User: The target is dTMP kinase from Ditrysia.

Target sequence: MRLRYLVKLSSLQAPLLVPSRVGCCISEKDLPDEAIHLLFSANRWERAQSIVDTLERGISVVVDRYCYSGVAFTAAKGLDINWCKAPDAGLPRPDRVFFLTMPLECVKQRKGFGDERYEVLDFQKKVSQTYESLKEDNWLVLDASRPIDVIEKQLLEESLNVVNSIGTKPIGKIWKQ

Starting minibinder: MIFDDDDDDFDFPPPDGEGGKTKLVIIWSDDDDDDSETRRLRRRLLLAILLALYRDAKLPVKFFNDDGDFFVLDDDDDD

All structures and binding changes here come from a computer model's assessment of each variant, not from measurement.

What do the binder edits p.Arg44Lys and p.Leu45Ile do in the first round?

Advisor: They are predicted to be deleterious. In the binder's helix, Arg44 forms salt bridges with target Asp149 and Glu152, while Leu45 rests against target Leu100, Ile151 and Leu155. The variant cannot be placed reliably, so contacts offer no explanation.

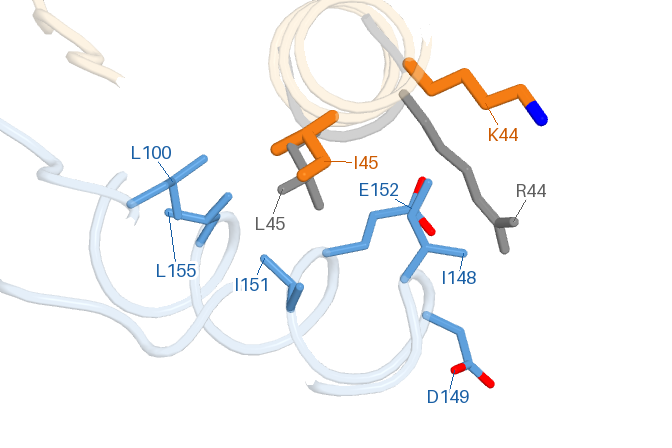
p.Arg44Lys and p.Leu45Ile near target Asp149, Glu152 and Leu155, with old side chains gray, new ones orange and target residues blue. These views use one predicted model apiece and draw its polar contacts as dashes; the description keeps to bonds found in a majority of the models.

User: What about p.Val25Ile, in the binder's second strand?

Advisor: This edit is predicted to be strongly beneficial and is kept. Val25 pairs its backbone with target Val61 and Val63; Ile25 instead pairs with target Asp95 and Arg96 and packs against Leu55 and Pro94. The strand appears to slide by one residue, perhaps seating the larger side chain in a better hydrophobic niche.

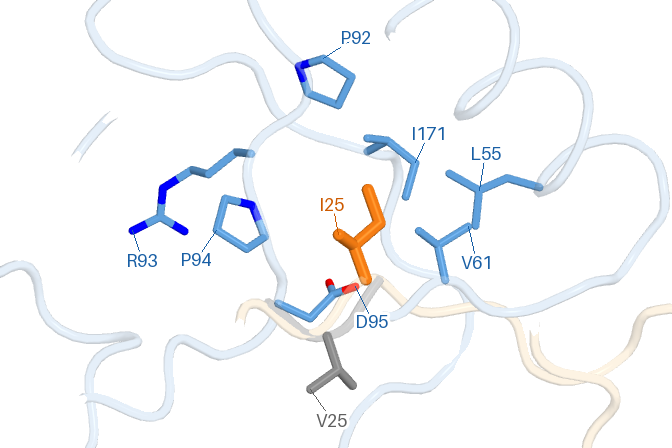
p.Val25Ile beside target Leu55, Pro94 and Asp95.

User: Building on that, p.Lys23Ala, p.Asp66Glu and p.Phe70Val?

Advisor: The prediction is deleterious. Ala23 gives up lysine's packing on target Leu55. In a binder loop, Glu66 retains the salt bridge to target Arg44 but loses backbone pairing with Asp64. Val70, in the fourth strand, trades target Val7, Leu9 and Leu39 for Leu12. The binder also moves, and no single edit can be blamed.

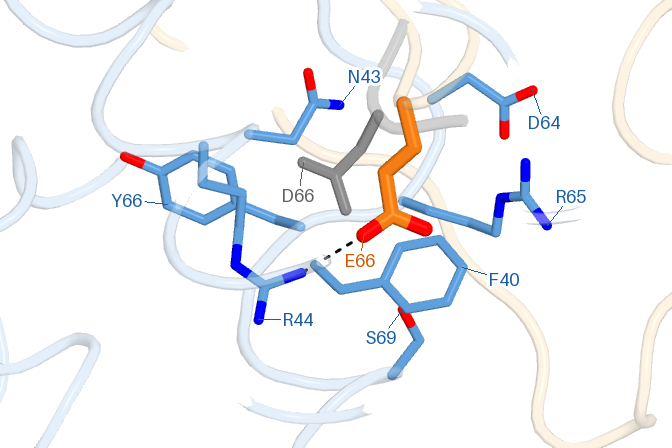
p.Asp66Glu near target Phe40, Arg44 and Asp64.

User: And p.Ile26Val with p.Lys62Leu?

Advisor: A strongly deleterious effect is predicted. Binder position 26 switches its backbone partners from target Val61 and Val63 to Arg96 and Phe98, suggesting that the strand slides back. Leu62, in the third strand, preserves lysine's contacts.

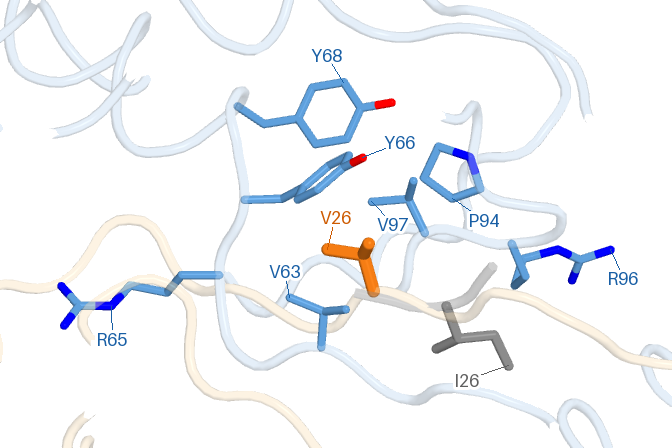
p.Ile26Val near target Tyr66, Pro94 and Val97, with the old binder overlaid on the new pose.

User: How do p.Glu18Gln, p.Asp33Gln and p.Lys62Ile fare?

Advisor: Together they are predicted to be deleterious. Binder loop positions 18 and 33 have little or no target contact either way. Ile62 keeps its backbone pairing but leaves target Thr54 for Ile59 as the pose changes. The cause remains unclear.

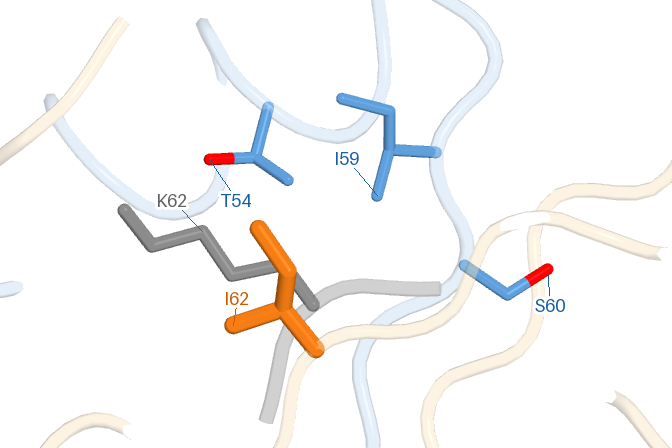
p.Lys62Ile beside target Thr54, Ile59 and Ser60.

User: What of p.Ile26Leu, p.Pro60Leu and p.Val61Thr?

Advisor: These are predicted to be strongly deleterious. Binder Ile26 and Pro60 both make backbone bonds to the target strand spanning Ser60 to Val63, which binder Val61 only grazes. Disturbed pairing is plausible, but the variant has no dependable pose to confirm it.

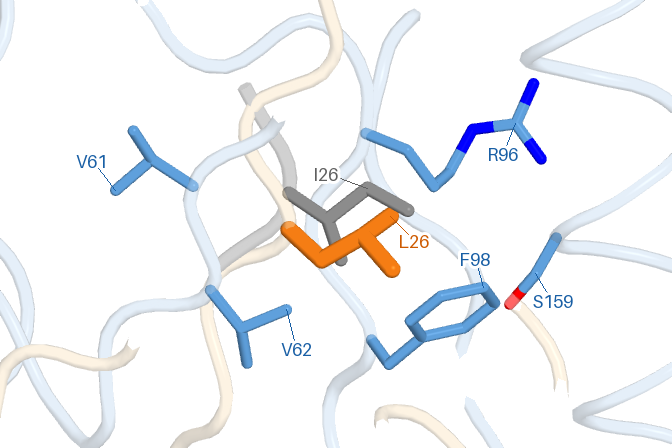
p.Ile26Leu near target Val61, Val62 and Phe98.

User: Next, p.Asp34Asn and p.Ala48Leu?

Advisor: The pair is predicted to be neutral and is not kept. Binder loop position 34 loses a faint contact with target Arg65. In the helix, Leu48 adds target Leu155 to its contact with Glu152, but binder Ala52 loses target Leu156, possibly offsetting the gain.

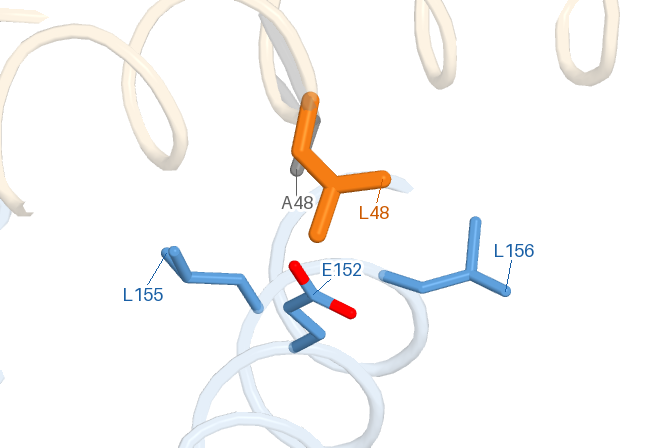
p.Ala48Leu beside target Glu152, Leu155 and Leu156.

User: What happens with p.Asp5Gln, p.Lys23Thr and p.Ser29Tyr?

Advisor: The predicted effect is deleterious. Binder position 5 stays clear of the target, and Thr23 moves from target Leu55 toward Val162, Val163 and Ile166. At the strand's other end, Tyr29 touches target Leu100 but lacks serine's backbone bonds to Phe98 and Leu100, which may matter more.

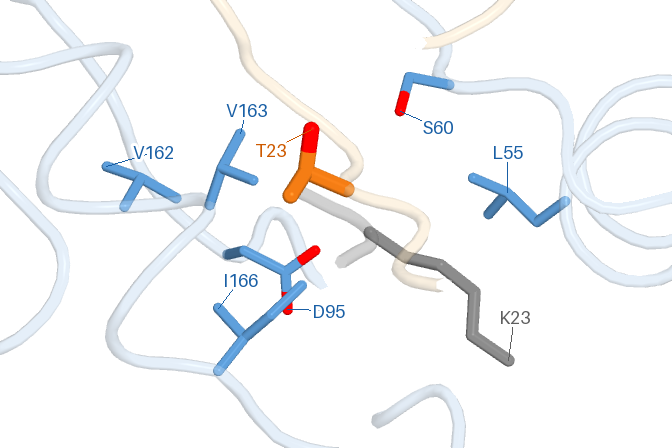
p.Lys23Thr near target Leu55, Val163 and Ile166, with the old binder overlaid on the new pose.

User: And p.Trp28Gly, p.Asp34Arg and p.Asp56Thr?

Advisor: This combination is predicted to be strongly deleterious. Binder Trp28, in the second strand, packs against target Phe98, Leu100, Leu142 and Leu155, whereas glycine offers only backbone bonds. Lost packing and added flexibility may contribute. Arg34 merely brushes the target, and helical Thr56 still meets target Leu160.

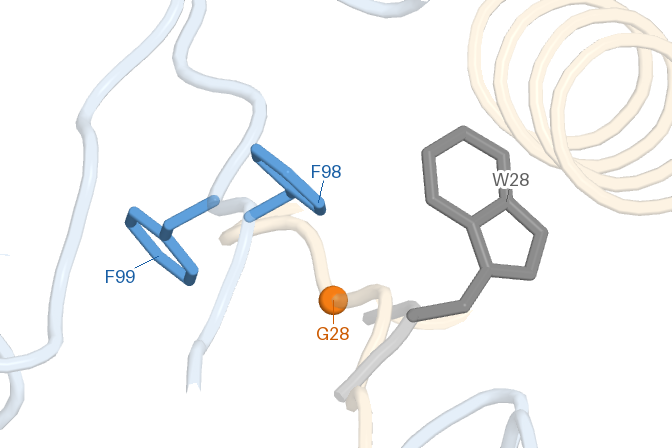
p.Trp28Gly near target Phe98 and Phe99, with the old binder overlaid on the new pose.

User: What does p.Lys23Tyr do alone?

Advisor: It is predicted to be deleterious. Lysine touches target Leu55 and Gly58, while tyrosine reaches among Ile51, Val63 and Pro94 and hydrogen-bonds to Tyr66. It takes over the backbone partners of binder Ile25, so the extra packing may come at the cost of displacing the strand.

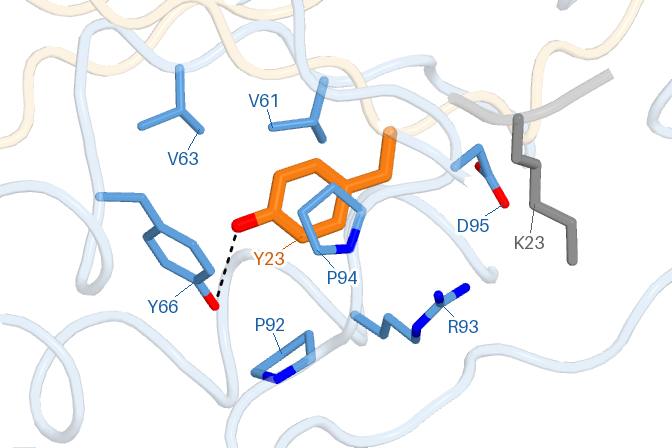
p.Lys23Tyr among target Val63, Tyr66 and Pro94, with the old binder overlaid on the new pose.

User: And p.Phe64Ile, in the third strand?

Advisor: Here the prediction is neutral, and Phe64 stays. Isoleucine loses target Ser50 but keeps the backbone pairing and the packing on Arg47, Ile51, Val61 and Val63. An aliphatic side chain apparently serves about as well as a ring.

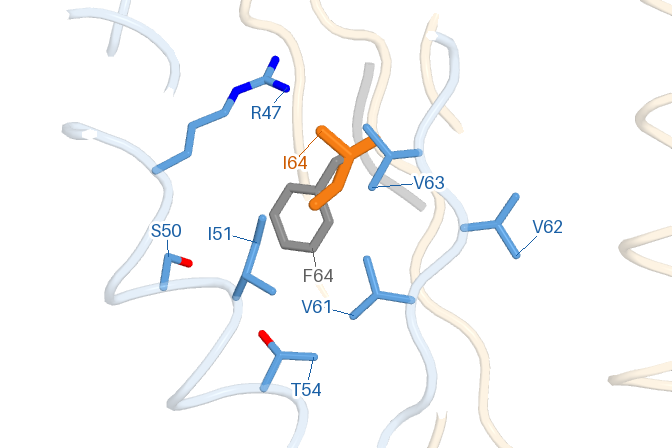
p.Phe64Ile beside target Arg47, Ile51 and Val63.

User: What about p.Trp28Thr, p.Asp31Glu and p.Leu45Tyr?

Advisor: They are predicted to be beneficial, and all carry forward. Thr28 replaces tryptophan's broad packing with hydrogen bonds to target Ser69 and Tyr131, as the strand returns to its starting alignment. Loop residue Glu31 leaves target Thr101 and forms a salt bridge with Arg110. Tyr45 keeps leucine's contacts and adds target Ile148. Any of these could contribute.

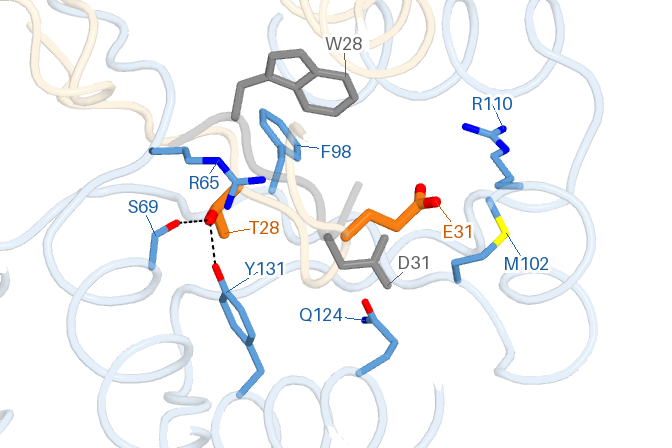
p.Trp28Thr and p.Asp31Glu near target Ser69, Arg110 and Tyr131, with the old binder overlaid on the new pose.

User: From there, p.Val61Met and p.Phe71Trp?

Advisor: The prediction is strongly deleterious. Binder position 61 has only glancing contacts either way. In the fourth strand, Phe71 rests on target Tyr5, while Trp71 finds no steady partner. The pose shifts, but these small contact changes hardly explain so large a drop.

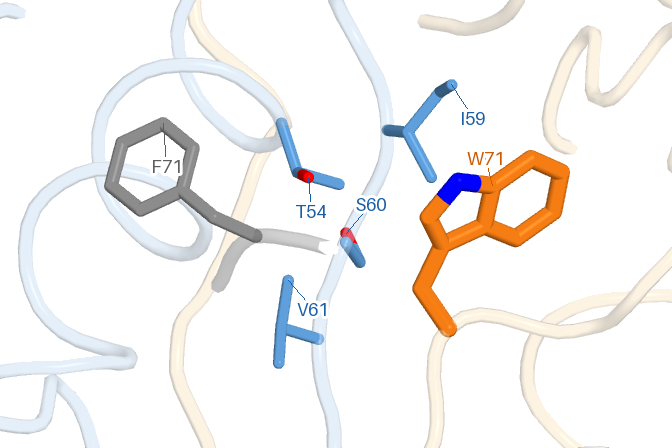
p.Phe71Trp, with target Thr54, Ile59, Ser60 and Val61 drawn.

User: How about p.Lys23Ser, p.Thr28Phe and p.Asp32Val?

Advisor: The set is predicted to be deleterious. Ser23 loses packing on target Val162 and Val163. Phe28 adds contacts, including target Trp139, but cannot make threonine's hydrogen bonds to Ser69 and Tyr131. Loop residue Val32 gains target Phe123 and Val127. The added hydrophobic contact seemingly fails to cover the losses.

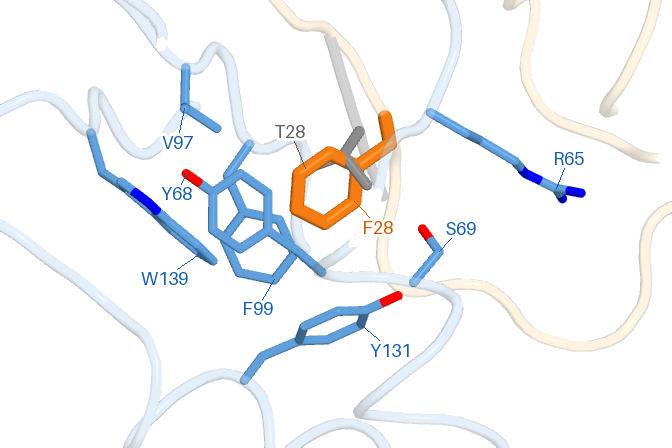
p.Thr28Phe among target Ser69, Tyr131 and Trp139.

User: And p.Ala52Leu, in the helix?

Advisor: That edit is predicted to be deleterious. Both side chains meet target Leu156 and Leu160, but with leucine, binder Ile49 loses target Val62 and binder Asp56 loses Leu160. The extra bulk may nudge the helix away.

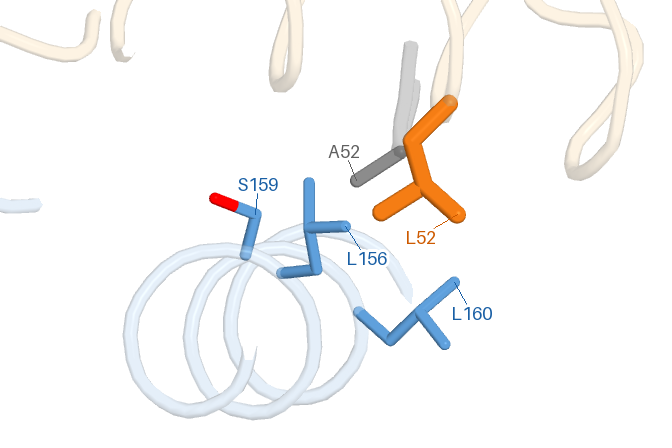
p.Ala52Leu beside target Leu156, Ser159 and Leu160.

User: What do p.Lys23Tyr and p.Asp34Asn do together?

Advisor: They are predicted to be beneficial and join the best design so far. Tyr23 preserves lysine's backbone bonds, adds packing on target Ile166, and hydrogen-bonds to the backbones of Val163 and Ile166. Asn34 gains contact with target Leu16. Neither edit helped earlier, so context probably matters: this time tyrosine fits without displacing the strand.

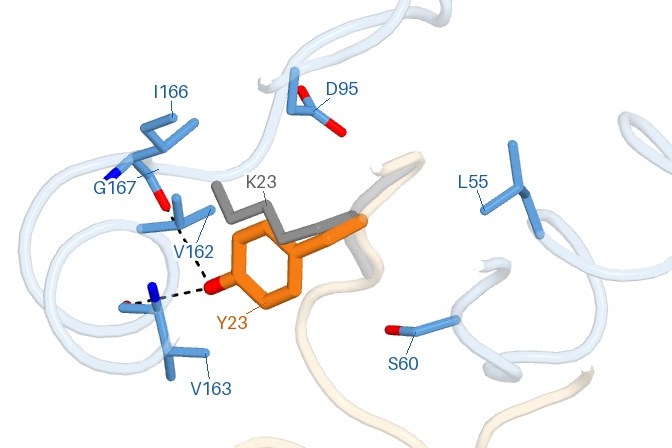
p.Lys23Tyr beside target Val162, Val163 and Ile166.

User: Then p.Asp7Glu, p.Ile49Ala and p.Phe64Ile?

Advisor: These are predicted to be deleterious. Binder position 7 remains out of contact, and Ile64 loses target Arg47. Helical Ile49 packs against target Val62, Phe98 and Leu155, a patch alanine scarcely reaches. Since p.Phe64Ile was neutral earlier, position 49 is the likelier cause, though it is not tested alone.

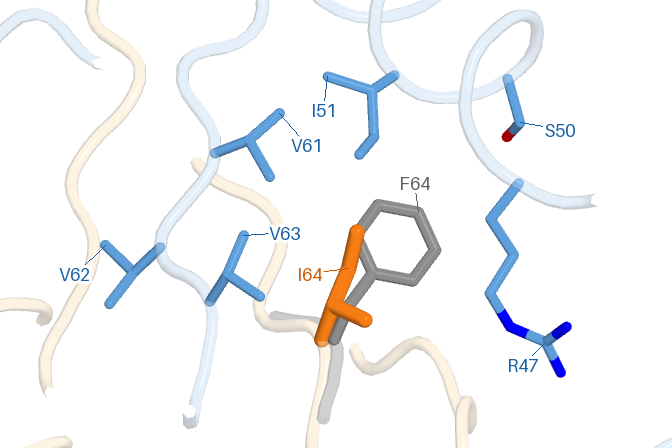
p.Phe64Ile near target Arg47, Ile51 and Val61.

User: And p.Phe63Tyr, in the third strand?

Advisor: It is predicted to be neutral and is not adopted. Either ring lies against target Asp64, and the added hydroxyl finds no target partner.

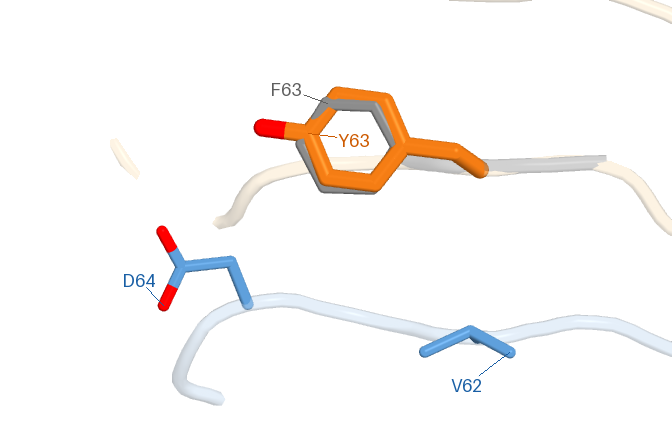
p.Phe63Tyr beside target Val62 and Asp64.

User: Which design is best overall, and what does this target want?

Advisor: The best carries p.Lys23Tyr, p.Val25Ile, p.Trp28Thr, p.Asp31Glu, p.Asp34Asn and p.Leu45Tyr. It is predicted to bind far better than the start, with a confidently modelled interface.

Final sequence: MIFDDDDDDFDFPPPDGEGGKTYLIIITSDEDDNDSETRRLRRRYLLAILLALYRDAKLPVKFFNDDGDFFVLDDDDDD

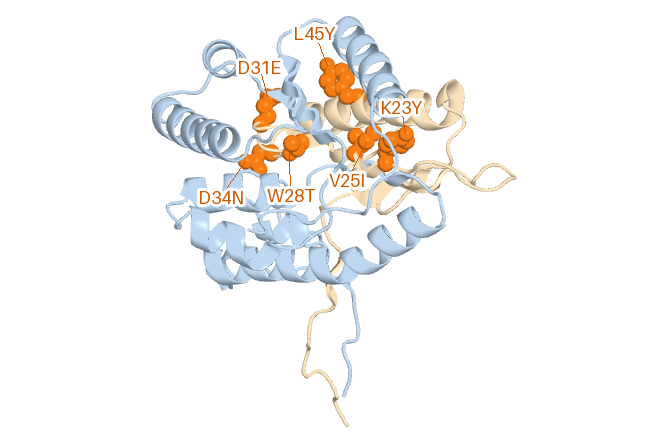
The final complex, with the target pale blue, the binder pale orange and side chains that differ from the start as orange spheres.

The predictions favor binder strands that complete the target's sheet. Binder residues 23 to 28 pair with target Val61 to Arg65 on one side and Arg96 to Leu100 on the other, with hydrophobic side chains at 24 to 27. Binder Lys62 and Phe64 pair along the opposite edge of the Val61 strand, and 64 appears to accept either an aromatic or an aliphatic side chain.

In this alignment, the favored design has tyrosine at 23 against target Val163 and Ile166, a small hydroxyl-bearing residue at 28 for target Ser69 and Tyr131, and an acid at 31 for target Arg110, though these gains all arise in combinations. Its helix presents large hydrophobic residues at 45 and 49 toward target Leu155, with a small one at 52.

The predictions argue against bulk at 52 and, less certainly, against stripping the side chains at 28 or 49 or replacing Ile26, Lys62 or Phe71. Added packing is no sure gain, especially when it disturbs the backbone pairing.